# Substitutions in a nanobody against a DUF6438 protein

The target is a DUF6438 domain-containing protein from Bacteroidota.

Target sequence: MKPTLYILLLILFSVSACKTQEKTQDTAVKEDTTIPKETEITQQTDPTPVKESLFITMERTPCLGMCPSYVIWIYNTGRVEYEGRTFAKKEGKHTKTLSKDAMDEITNMIKEIDFFNLEDKYDAQVTDIPSCIISVNLDGKKKKILDRYEGPKTLRNLEKLIDHHVIDDELIKVEE

Starting nanobody, numbered sequentially along the chain: EVQLVESGGGLVQAGGSLRLSCVASGITLEDALMAWYRQPPGNERDWVATIFLDLTAYADSVKGRFTVSRDNAKNTLYLQMNSLEPEDTATYYCWDTESRIWGQGTLVTVSS

Predicted starting complex, target first:
Amino acid sequence: MKPTLYILLLILFSVSACKTQEKTQDTAVKEDTTIPKETEITQQTDPTPVKESLFITMERTPCLGMCPSYVIWIYNTGRVEYEGRTFAKKEGKHTKTLSKDAMDEITNMIKEIDFFNLEDKYDAQVTDIPSCIISVNLDGKKKKILDRYEGPKTLRNLEKLIDHHVIDDELIKVEE
Amino acid sequence: EVQLVESGGGLVQAGGSLRLSCVASGITLEDALMAWYRQPPGNERDWVATIFLDLTAYADSVKGRFTVSRDNAKNTLYLQMNSLEPEDTATYYCWDTESRIWGQGTLVTVSS
């Protein structure tokens, strides 16, 4: 009747996985031991490898009217650089850092709209309208799109989402 | 590593013309987002023109006078500057928008 006492053990698959171990003995120990964890994690020869890399570039060009013109750079760290040009609400160089939630929202939309399978160019034979040039680097893929006219609504939603997160009162002017 | 080398600057009289060149290495200009900027003496760098694919765009101050173009076979960007004015006096820079790499610049001086 002892066996039934260990229904837990029987079902456990075996803990067998465990037996490599135990008991007195087994932990063989010989061996293992000892060791301290060294340091491995804090070996410290491993500073956090934070090579910042470009995630998104978005440029809006002028038109004959009063179209805001600017460039946005978003880095994988959430760092934003911004350069406002003609008619931009914020003129000159600015910076901010996006929250993780903002970065996740942008990343999720890039995936949802299937950005990397869109066309390289959405253009028309219409003069003097502004363009949006958007470049994304994500998961080892890189793509640039010229969105001048008749781009997909989903692509324009991504462009607006980027504007929304970047261009607000949290932009800090960079003094030169 | 991206490298940009500008040339073609010099002294020119008002009303004259000049063509600047920017030879690129480490990138392929055919599908790059490129720009020209200029820095007048004692001032900040100002955007002049952008080129990407067949798109060209210009600052209002240079529209109709300046033309940006590209020779993909030579991997070279150009800025043709016509009807030059003393206010066009500046160091002109080629710029790769994604990498944010500048060239060393080429000085243009427009005398009246």
């Amino acid at each position: 009747m002892k066996p039934t006492l260990y229904i837990l053990l029987l079902i456990l698959f075996s803990v067998s996985a465990c037996k490599t171990q135990e008991k007195t003995q087994d932990t063989a120990v010989k061996e293992d031991t000892t060791i301290p964890k060294e340091t491995e994690i804090t070996q410290q020869t491993d500073p956090t490898p934070v090579k910042e890399s470009l995630f998104i570039t978005m440029e809006r060009t002028p038109c004959l009217g009063m179209c805001p013109s600017y460039v946005i750079w978003i880095y994988n760290t959430g760092r934003v650089e911004y350069e406002g040009r003609t008619f931009a609400k914020k003129e000159g160089k600015h910076t901010k850092t996006l929250s993780k939630d903002a970065m996740d929202e942008i990343t999720n939309m890039i995936k949802e709209i299937d950005f990397f399978n869109l066309e390289d160019k959405y253009d028309a034979q219409v003069t003097d309208i502004p363009s949006c040039i958007i470049s994304v680097n994500l998961d080892g893929k890189k793509k640039k799109i010229l969105d001048r006219y008749e781009g997909p609504k989903t692509l324009r939603n991504l462009e607006k989402l980027i504007d929304h997160h970047v261009i607000d009162d949290e932009l800090i002017k960079v003094e030169e | 590593e991206v490298q940009l080398v500008e040339s073609g600057g010099g002294l020119v009289q008002a009303g004259g013309s000049l063509r600047l060149s920017c030879v690129a290495s480490g990138i392929t200009l055919e599908d790059a987002l490129m720009a020209w900027y200029r820095q007048p003496p004692g001032n900040e760098r100002d955007w002049v023109a952008t080129i990407f694919l067949d798109l060209t765009a210009y600052a209002d101050s240079v529209k109709g006078r300046f033309t940006v173009s590209r020779d993909n076979a030579k991997n070279t960007l150009y800025l043709q500057m016509n009807s030059l004015e003393p206010e066009d006096t500046a160091t002109y820079y080629c710029w790769d928008t994604e990498s944010r790499i500048w060239g060393q610049g080429t000085l243009v001086t427009v005398s009246s």

All structures and binding outcomes here are predictions, with no affinity measurements behind them.

## Aspartate 31 to threonine

What happens when threonine replaces the binder's Asp31 in CDR1?

Prediction: The mutant is a better predicted binder. Both residues hydrogen-bond to target Lys144 through the backbone, so the contacts do not explain the gain. Thr31 is carried forward, and this mutant becomes the reference, the best design so far.

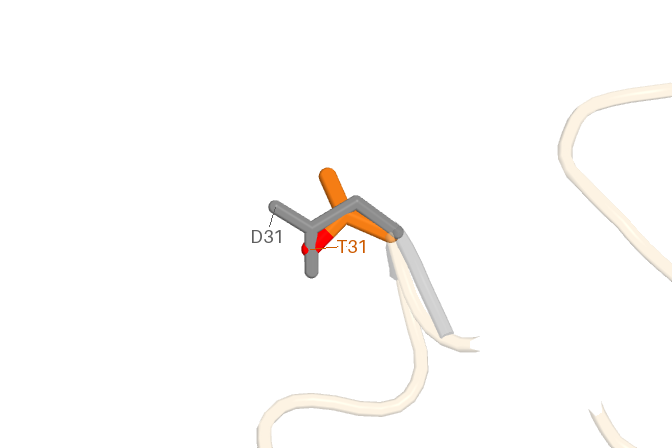
Aspartate 31 to threonine, with the old side chain gray and the new one orange; target residues, blue in other close-ups, are too distant to draw. Only one of the repeated predictions is pictured each time, with dashes for its possible hydrogen bonds; the text goes by what most predictions agree on, which may be fewer bonds.

## Leucine 55 to histidine

How does histidine fare in place of the binder's Leu55 in CDR2?

Prediction: It brings a predicted loss. Leucine rests against target Ser131, Ile133 and Leu146. Histidine adds a hydrogen bond to Ser131 but leaves Ile133, and a salt bridge between binder Arg100 and target Glu81 disappears. A polar ring may suit this largely hydrophobic patch less well.

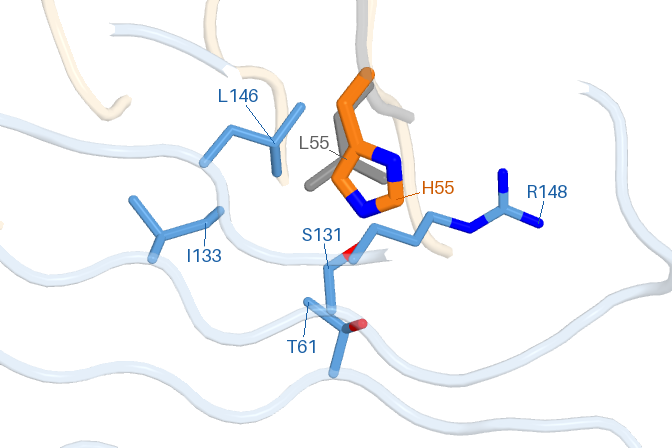
Leucine 55 to histidine, beside target Ser131, Ile133 and Leu146.

## Serine 99 to arginine

What follows when the binder's Ser99 in CDR3 becomes arginine?

Prediction: This mutant is superior by the score. Serine has no lasting contact with the target, whereas arginine sits near the similarly charged target Lys142. Binder Glu98 gains packing against target Thr57, while binder Arg100 loses its salt bridge to target Glu81. These mixed changes offer no clear explanation. The reference now carries Thr31 and Arg99.

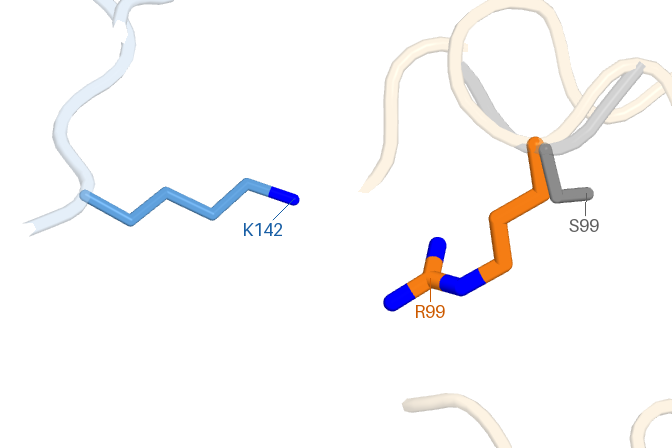
Serine 99 to arginine, beside target Lys142.

## Aspartate 54 to glycine

What does glycine do in place of the binder's Asp54 in CDR2?

Prediction: The result is a large predicted loss. Aspartate forms a salt bridge with target Lys121, and the mutant cannot be placed reliably on the target. Losing the charge pair probably matters, and glycine may also loosen the loop.

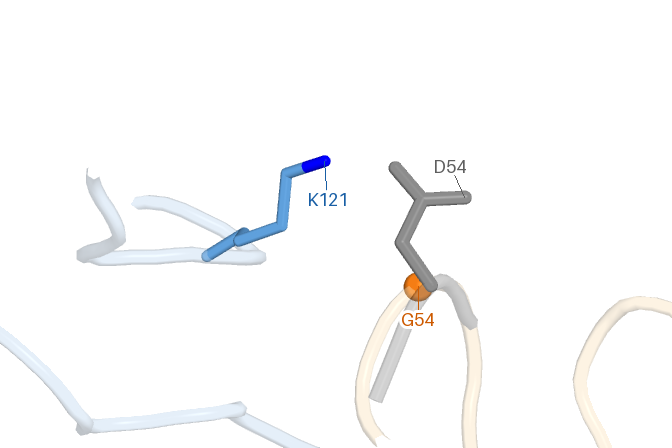
Aspartate 54 to glycine, overlaid on the reference pose near target Lys121.

## Glutamate 98 to aspartate

How does aspartate compare with the binder's Glu98 in CDR3?

Prediction: The mutant is a far poorer predicted binder. Glutamate forms salt bridges with target Lys142 and Lys144, hydrogen-bonds to Ser135, and lies against the target's Leu54 and Thr57. With aspartate, no dependable binding mode emerges. The charge is the same, so a side chain one carbon shorter probably cannot reach these partners together.

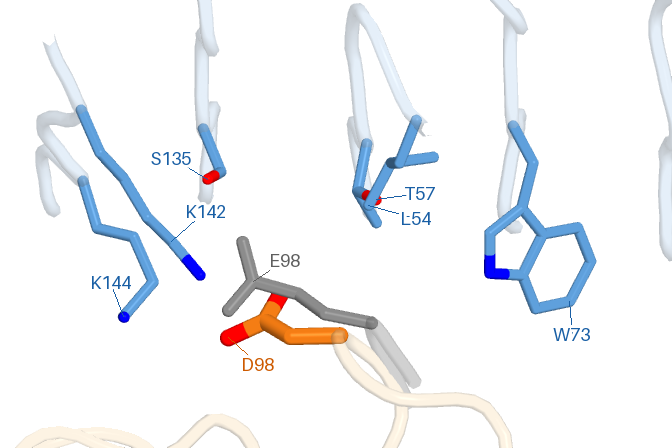
Glutamate 98 to aspartate, overlaid on the reference pose near target Ser135, Lys142 and Lys144.

## Arginine 100 to serine

What if the binder's Arg100 in CDR3 becomes serine?

Prediction: By the score, the mutant is far inferior. Arginine lies against target Trp73 and Glu81 and hydrogen-bonds to Tyr75, while serine only grazes Trp73. The binder shifts, and its Glu98 loses packing against target Leu54 and Thr57. The long side chain may therefore help position the whole loop.

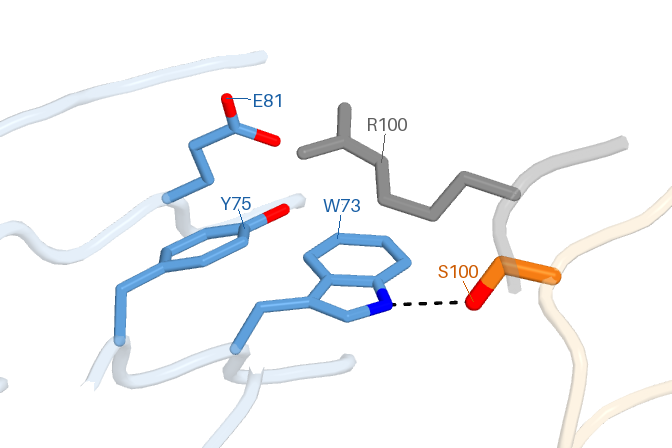
Arginine 100 to serine, beside target Trp73, Tyr75 and Glu81.

## Alanine 32 to tyrosine

What is the effect of tyrosine at the binder's Ala32 in CDR1?

Prediction: A large predicted loss follows. Alanine makes only glancing contact with target Lys144, and the mutant's placement is uncertain. There may be too little room for an aromatic ring without disturbing the loop.

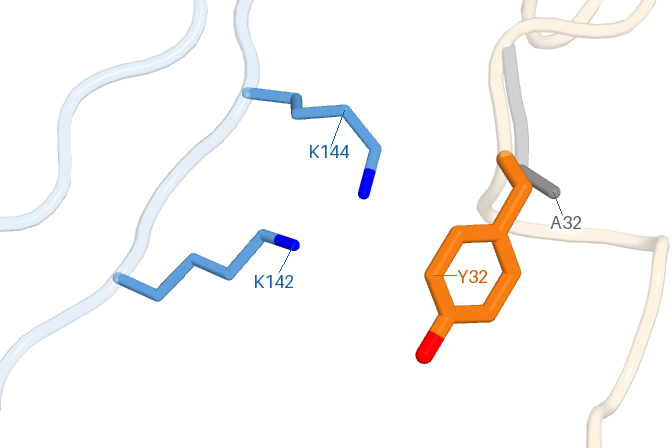
Alanine 32 to tyrosine, overlaid on the reference pose near target Lys142 and Lys144.

## Arginine 100 to tyrosine

How does the binder respond when its Arg100 becomes tyrosine?

Prediction: It is a much poorer predicted binder than the reference. The modelled complex becomes unreliable, with no clear replacement for arginine's contacts to target Trp73, Tyr75 and Glu81. Together with serine, this suggests that the site needs arginine's combination of reach, flexibility and charge, and that bulk alone is insufficient.

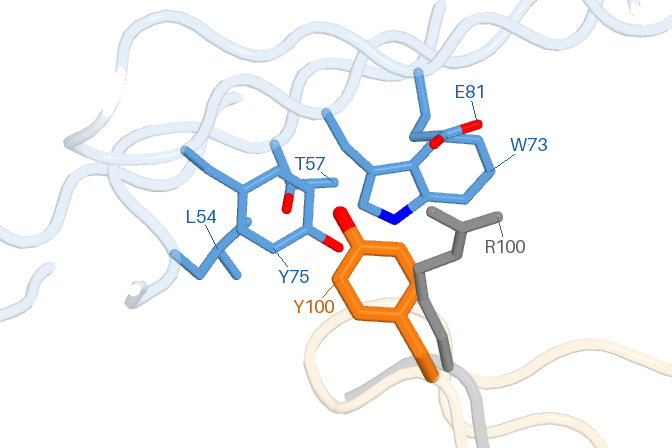
Arginine 100 to tyrosine, overlaid on the reference pose near target Trp73, Tyr75 and Glu81.

## Alanine 57 to histidine

What comes of exchanging the binder's Ala57 in CDR2 for histidine?

Prediction: The mutant is far inferior by the score. Histidine keeps alanine's packing against target Thr61 and adds hydrogen bonds to Thr61 and Ser131. Elsewhere, binder Trp95 meets target Trp73, and binder Arg100 regains its salt bridge to target Glu81. The added contacts leave the loss unexplained, and they show that a busier interface need not rank higher.

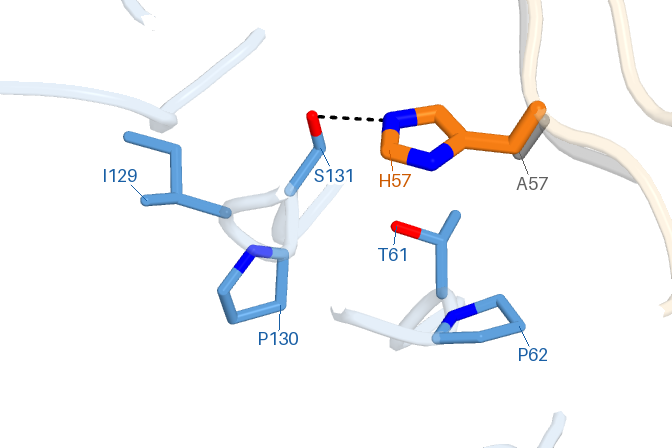
Alanine 57 to histidine, beside target Thr61, Pro62 and Ser131.

## Leucine 55 to methionine

Where does methionine at the binder's Leu55 leave the design?

Prediction: It is about level with the reference by the score. Methionine preserves the contacts with target Ser131, Ile133 and Leu146 and also reaches Thr61. Another hydrophobic side chain seems to serve this patch equally well. The reference keeps leucine.

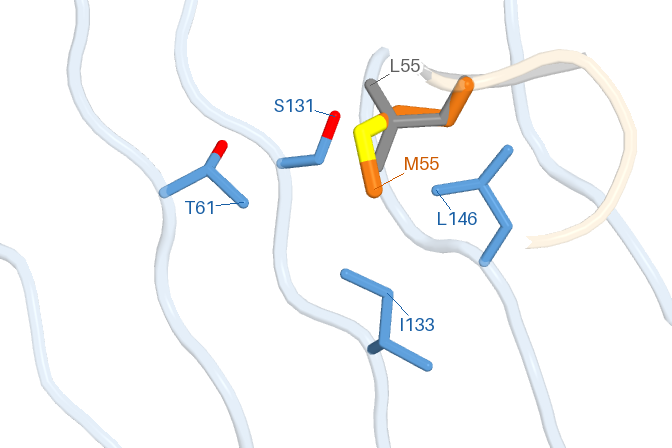
Leucine 55 to methionine, beside target Thr61, Ser131, Ile133 and Leu146.

## Leucine 55 to isoleucine

What happens with isoleucine at the same binder position?

Prediction: Predicted binding is essentially unchanged. Of leucine's target partners, isoleucine retains Leu146 and gives up Ser131 and Ile133. Losing Ile133 alone is thus unlikely to explain the histidine result, and hydrophobic character may matter more than exact contacts. Leucine again stays.

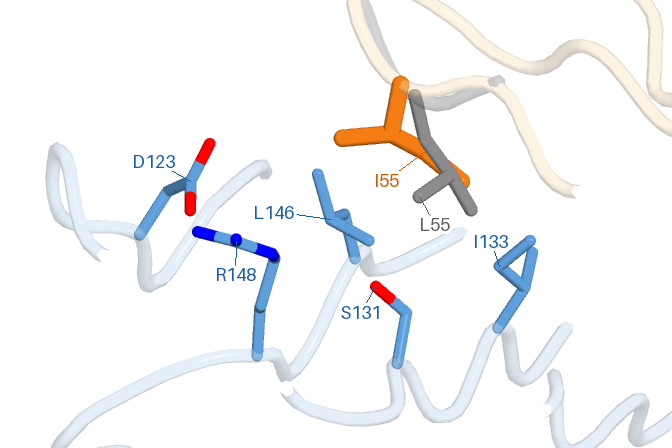
Leucine 55 to isoleucine, with the reference overlaid on the mutant's pose near target Ser131, Ile133 and Leu146.

## Phenylalanine 52 to leucine

How does leucine perform in place of the binder's Phe52 in CDR2?

Prediction: The substitution gives a large predicted loss. The phenyl ring sits against target Ile133, Lys144 and Leu146, whereas the mutant finds no convincing position. Leucine is also hydrophobic, but it may be unable to cover these strand residues as a broad, flat ring does.

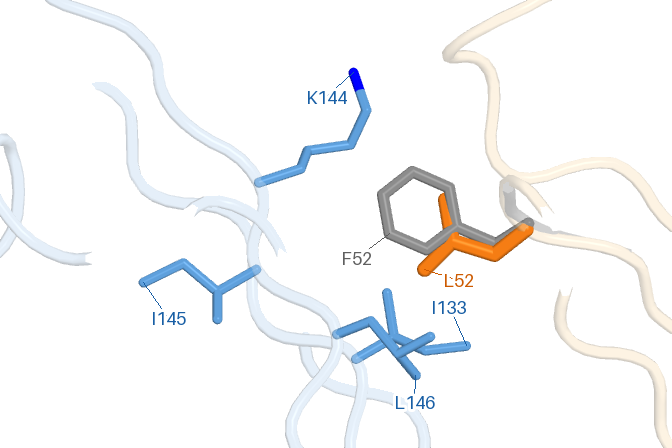
Phenylalanine 52 to leucine, overlaid on the reference pose near target Ile133, Lys144 and Leu146.

## Leucine 33 to alanine

What if alanine replaces the binder's Leu33 in CDR1?

Prediction: This makes a far poorer predicted binder. Leucine touches target Ile133, as binder Phe52 does, and with alanine the arrangement of the complex is uncertain. The shorter side chain probably leaves a gap in this hydrophobic cluster.

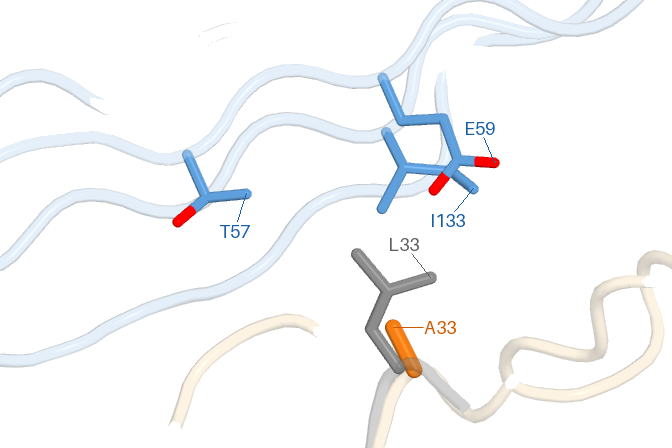
Leucine 33 to alanine, overlaid on the reference pose near target Thr57, Glu59 and Ile133.

## Phenylalanine 52 to methionine

What results when the binder's Phe52 becomes methionine?

Prediction: The mutant is far inferior by the score. No trustworthy binding mode replaces the ring's packing against target Ile133, Lys144 and Leu146. A flexible hydrophobic chain apparently cannot stand in for the ring, which again points to shape.

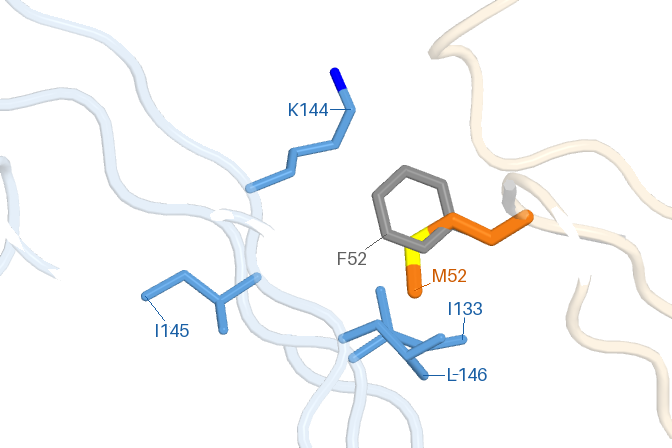
Phenylalanine 52 to methionine, overlaid on the reference pose near target Ile133, Lys144 and Leu146.

## Leucine 33 to tryptophan

How does tryptophan fare at the binder's Leu33?

Prediction: The predicted loss is large. Where leucine fits against target Ile133, tryptophan leaves the binder without a well-defined placement. Its ring system may crowd the interface. Taken with alanine, this suggests a space suited to a medium-sized side chain.

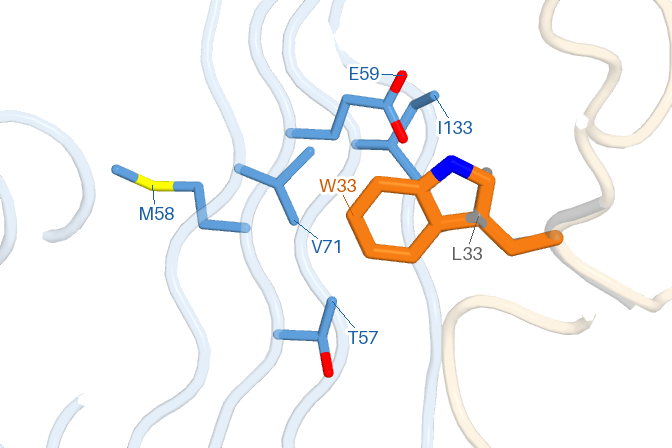
Leucine 33 to tryptophan, overlaid on the reference pose near target Thr57, Glu59, Val71 and Ile133.

## Alanine 57 to glutamate

What does glutamate do in place of the binder's Ala57?

Prediction: There is no clear predicted gain or loss. Both residues rest against target Thr61. Since a longer, charged side chain is tolerated, histidine's loss may reflect its ring shape or chemistry more than size alone. The reference retains alanine.

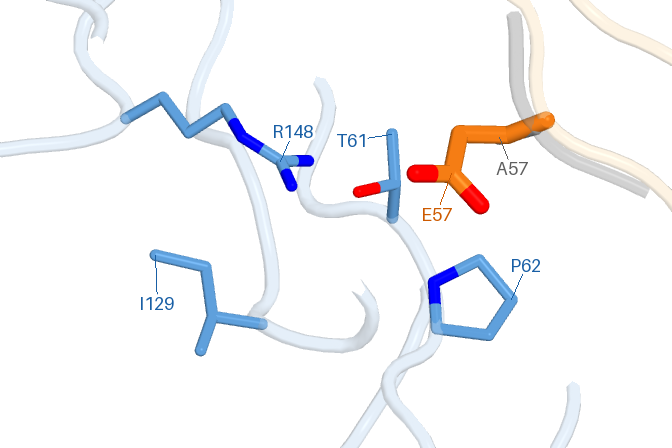
Alanine 57 to glutamate, beside target Thr61, Pro62, Ile129 and Arg148.

## Phenylalanine 52 to tyrosine

How does tyrosine compare with the binder's Phe52?

Prediction: The mutant is a much poorer predicted binder. Tyrosine adds only a hydroxyl to the ring that meets target Ile133, Lys144 and Leu146, yet the complex can no longer be modelled with confidence. That group may clash or be buried without a partner. With leucine and methionine, this suggests a close fit to phenylalanine itself.

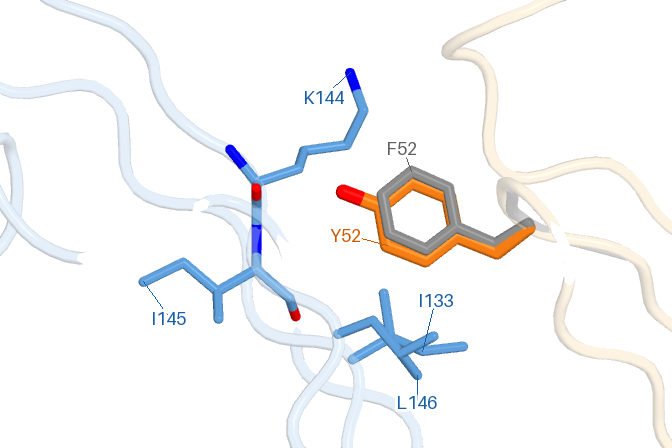
Phenylalanine 52 to tyrosine, overlaid on the reference pose near target Ile133, Lys144 and Leu146.

## Aspartate 31 to threonine with serine 99 to arginine

The best design overall carries these two substitutions. It is a far better predicted binder than the starting nanobody, and its interface is modelled with confidence.

Final sequence: EVQLVESGGGLVQAGGSLRLSCVASGITLETALMAWYRQPPGNERDWVATIFLDLTAYADSVKGRFTVSRDNAKNTLYLQMNSLEPEDTATYYCWDTERRIWGQGTLVTVSS

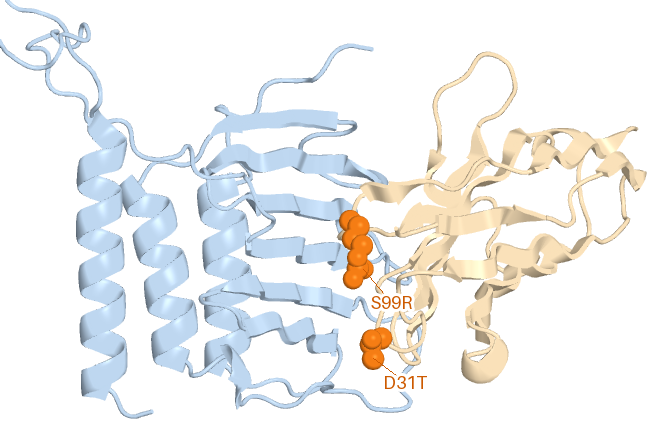
The final complex, with the target pale blue, the binder pale orange, and binder Thr31 and Arg99 side chains as orange spheres.

## What does this target want from a binder?

The predictions favor a closely fitted hydrophobic cluster around target Ile133, with phenylalanine at binder position 52 and a medium-sized leucine at 33. Binder position 55 is more permissive, accepting leucine, methionine or isoleucine, and 57 takes alanine or glutamate.

Around that cluster, they favor charged side chains of suitable reach: binder Asp54 for target Lys121, binder Glu98 for target Lys142 and Lys144, and binder Arg100 along target Trp73, Tyr75 and Glu81. The binder's Thr31 and Arg99 are preferred for unclear reasons. Its Tyr37, Trp47, Thr50, Lys63 and Thr97 also make modelled contacts, but their importance is untested.

The predictions argue against shortening binder Glu98, removing the Asp54 side chain, replacing Phe52 or Arg100, greatly resizing Leu33, or introducing tyrosine at 32 or histidine at 55 or 57.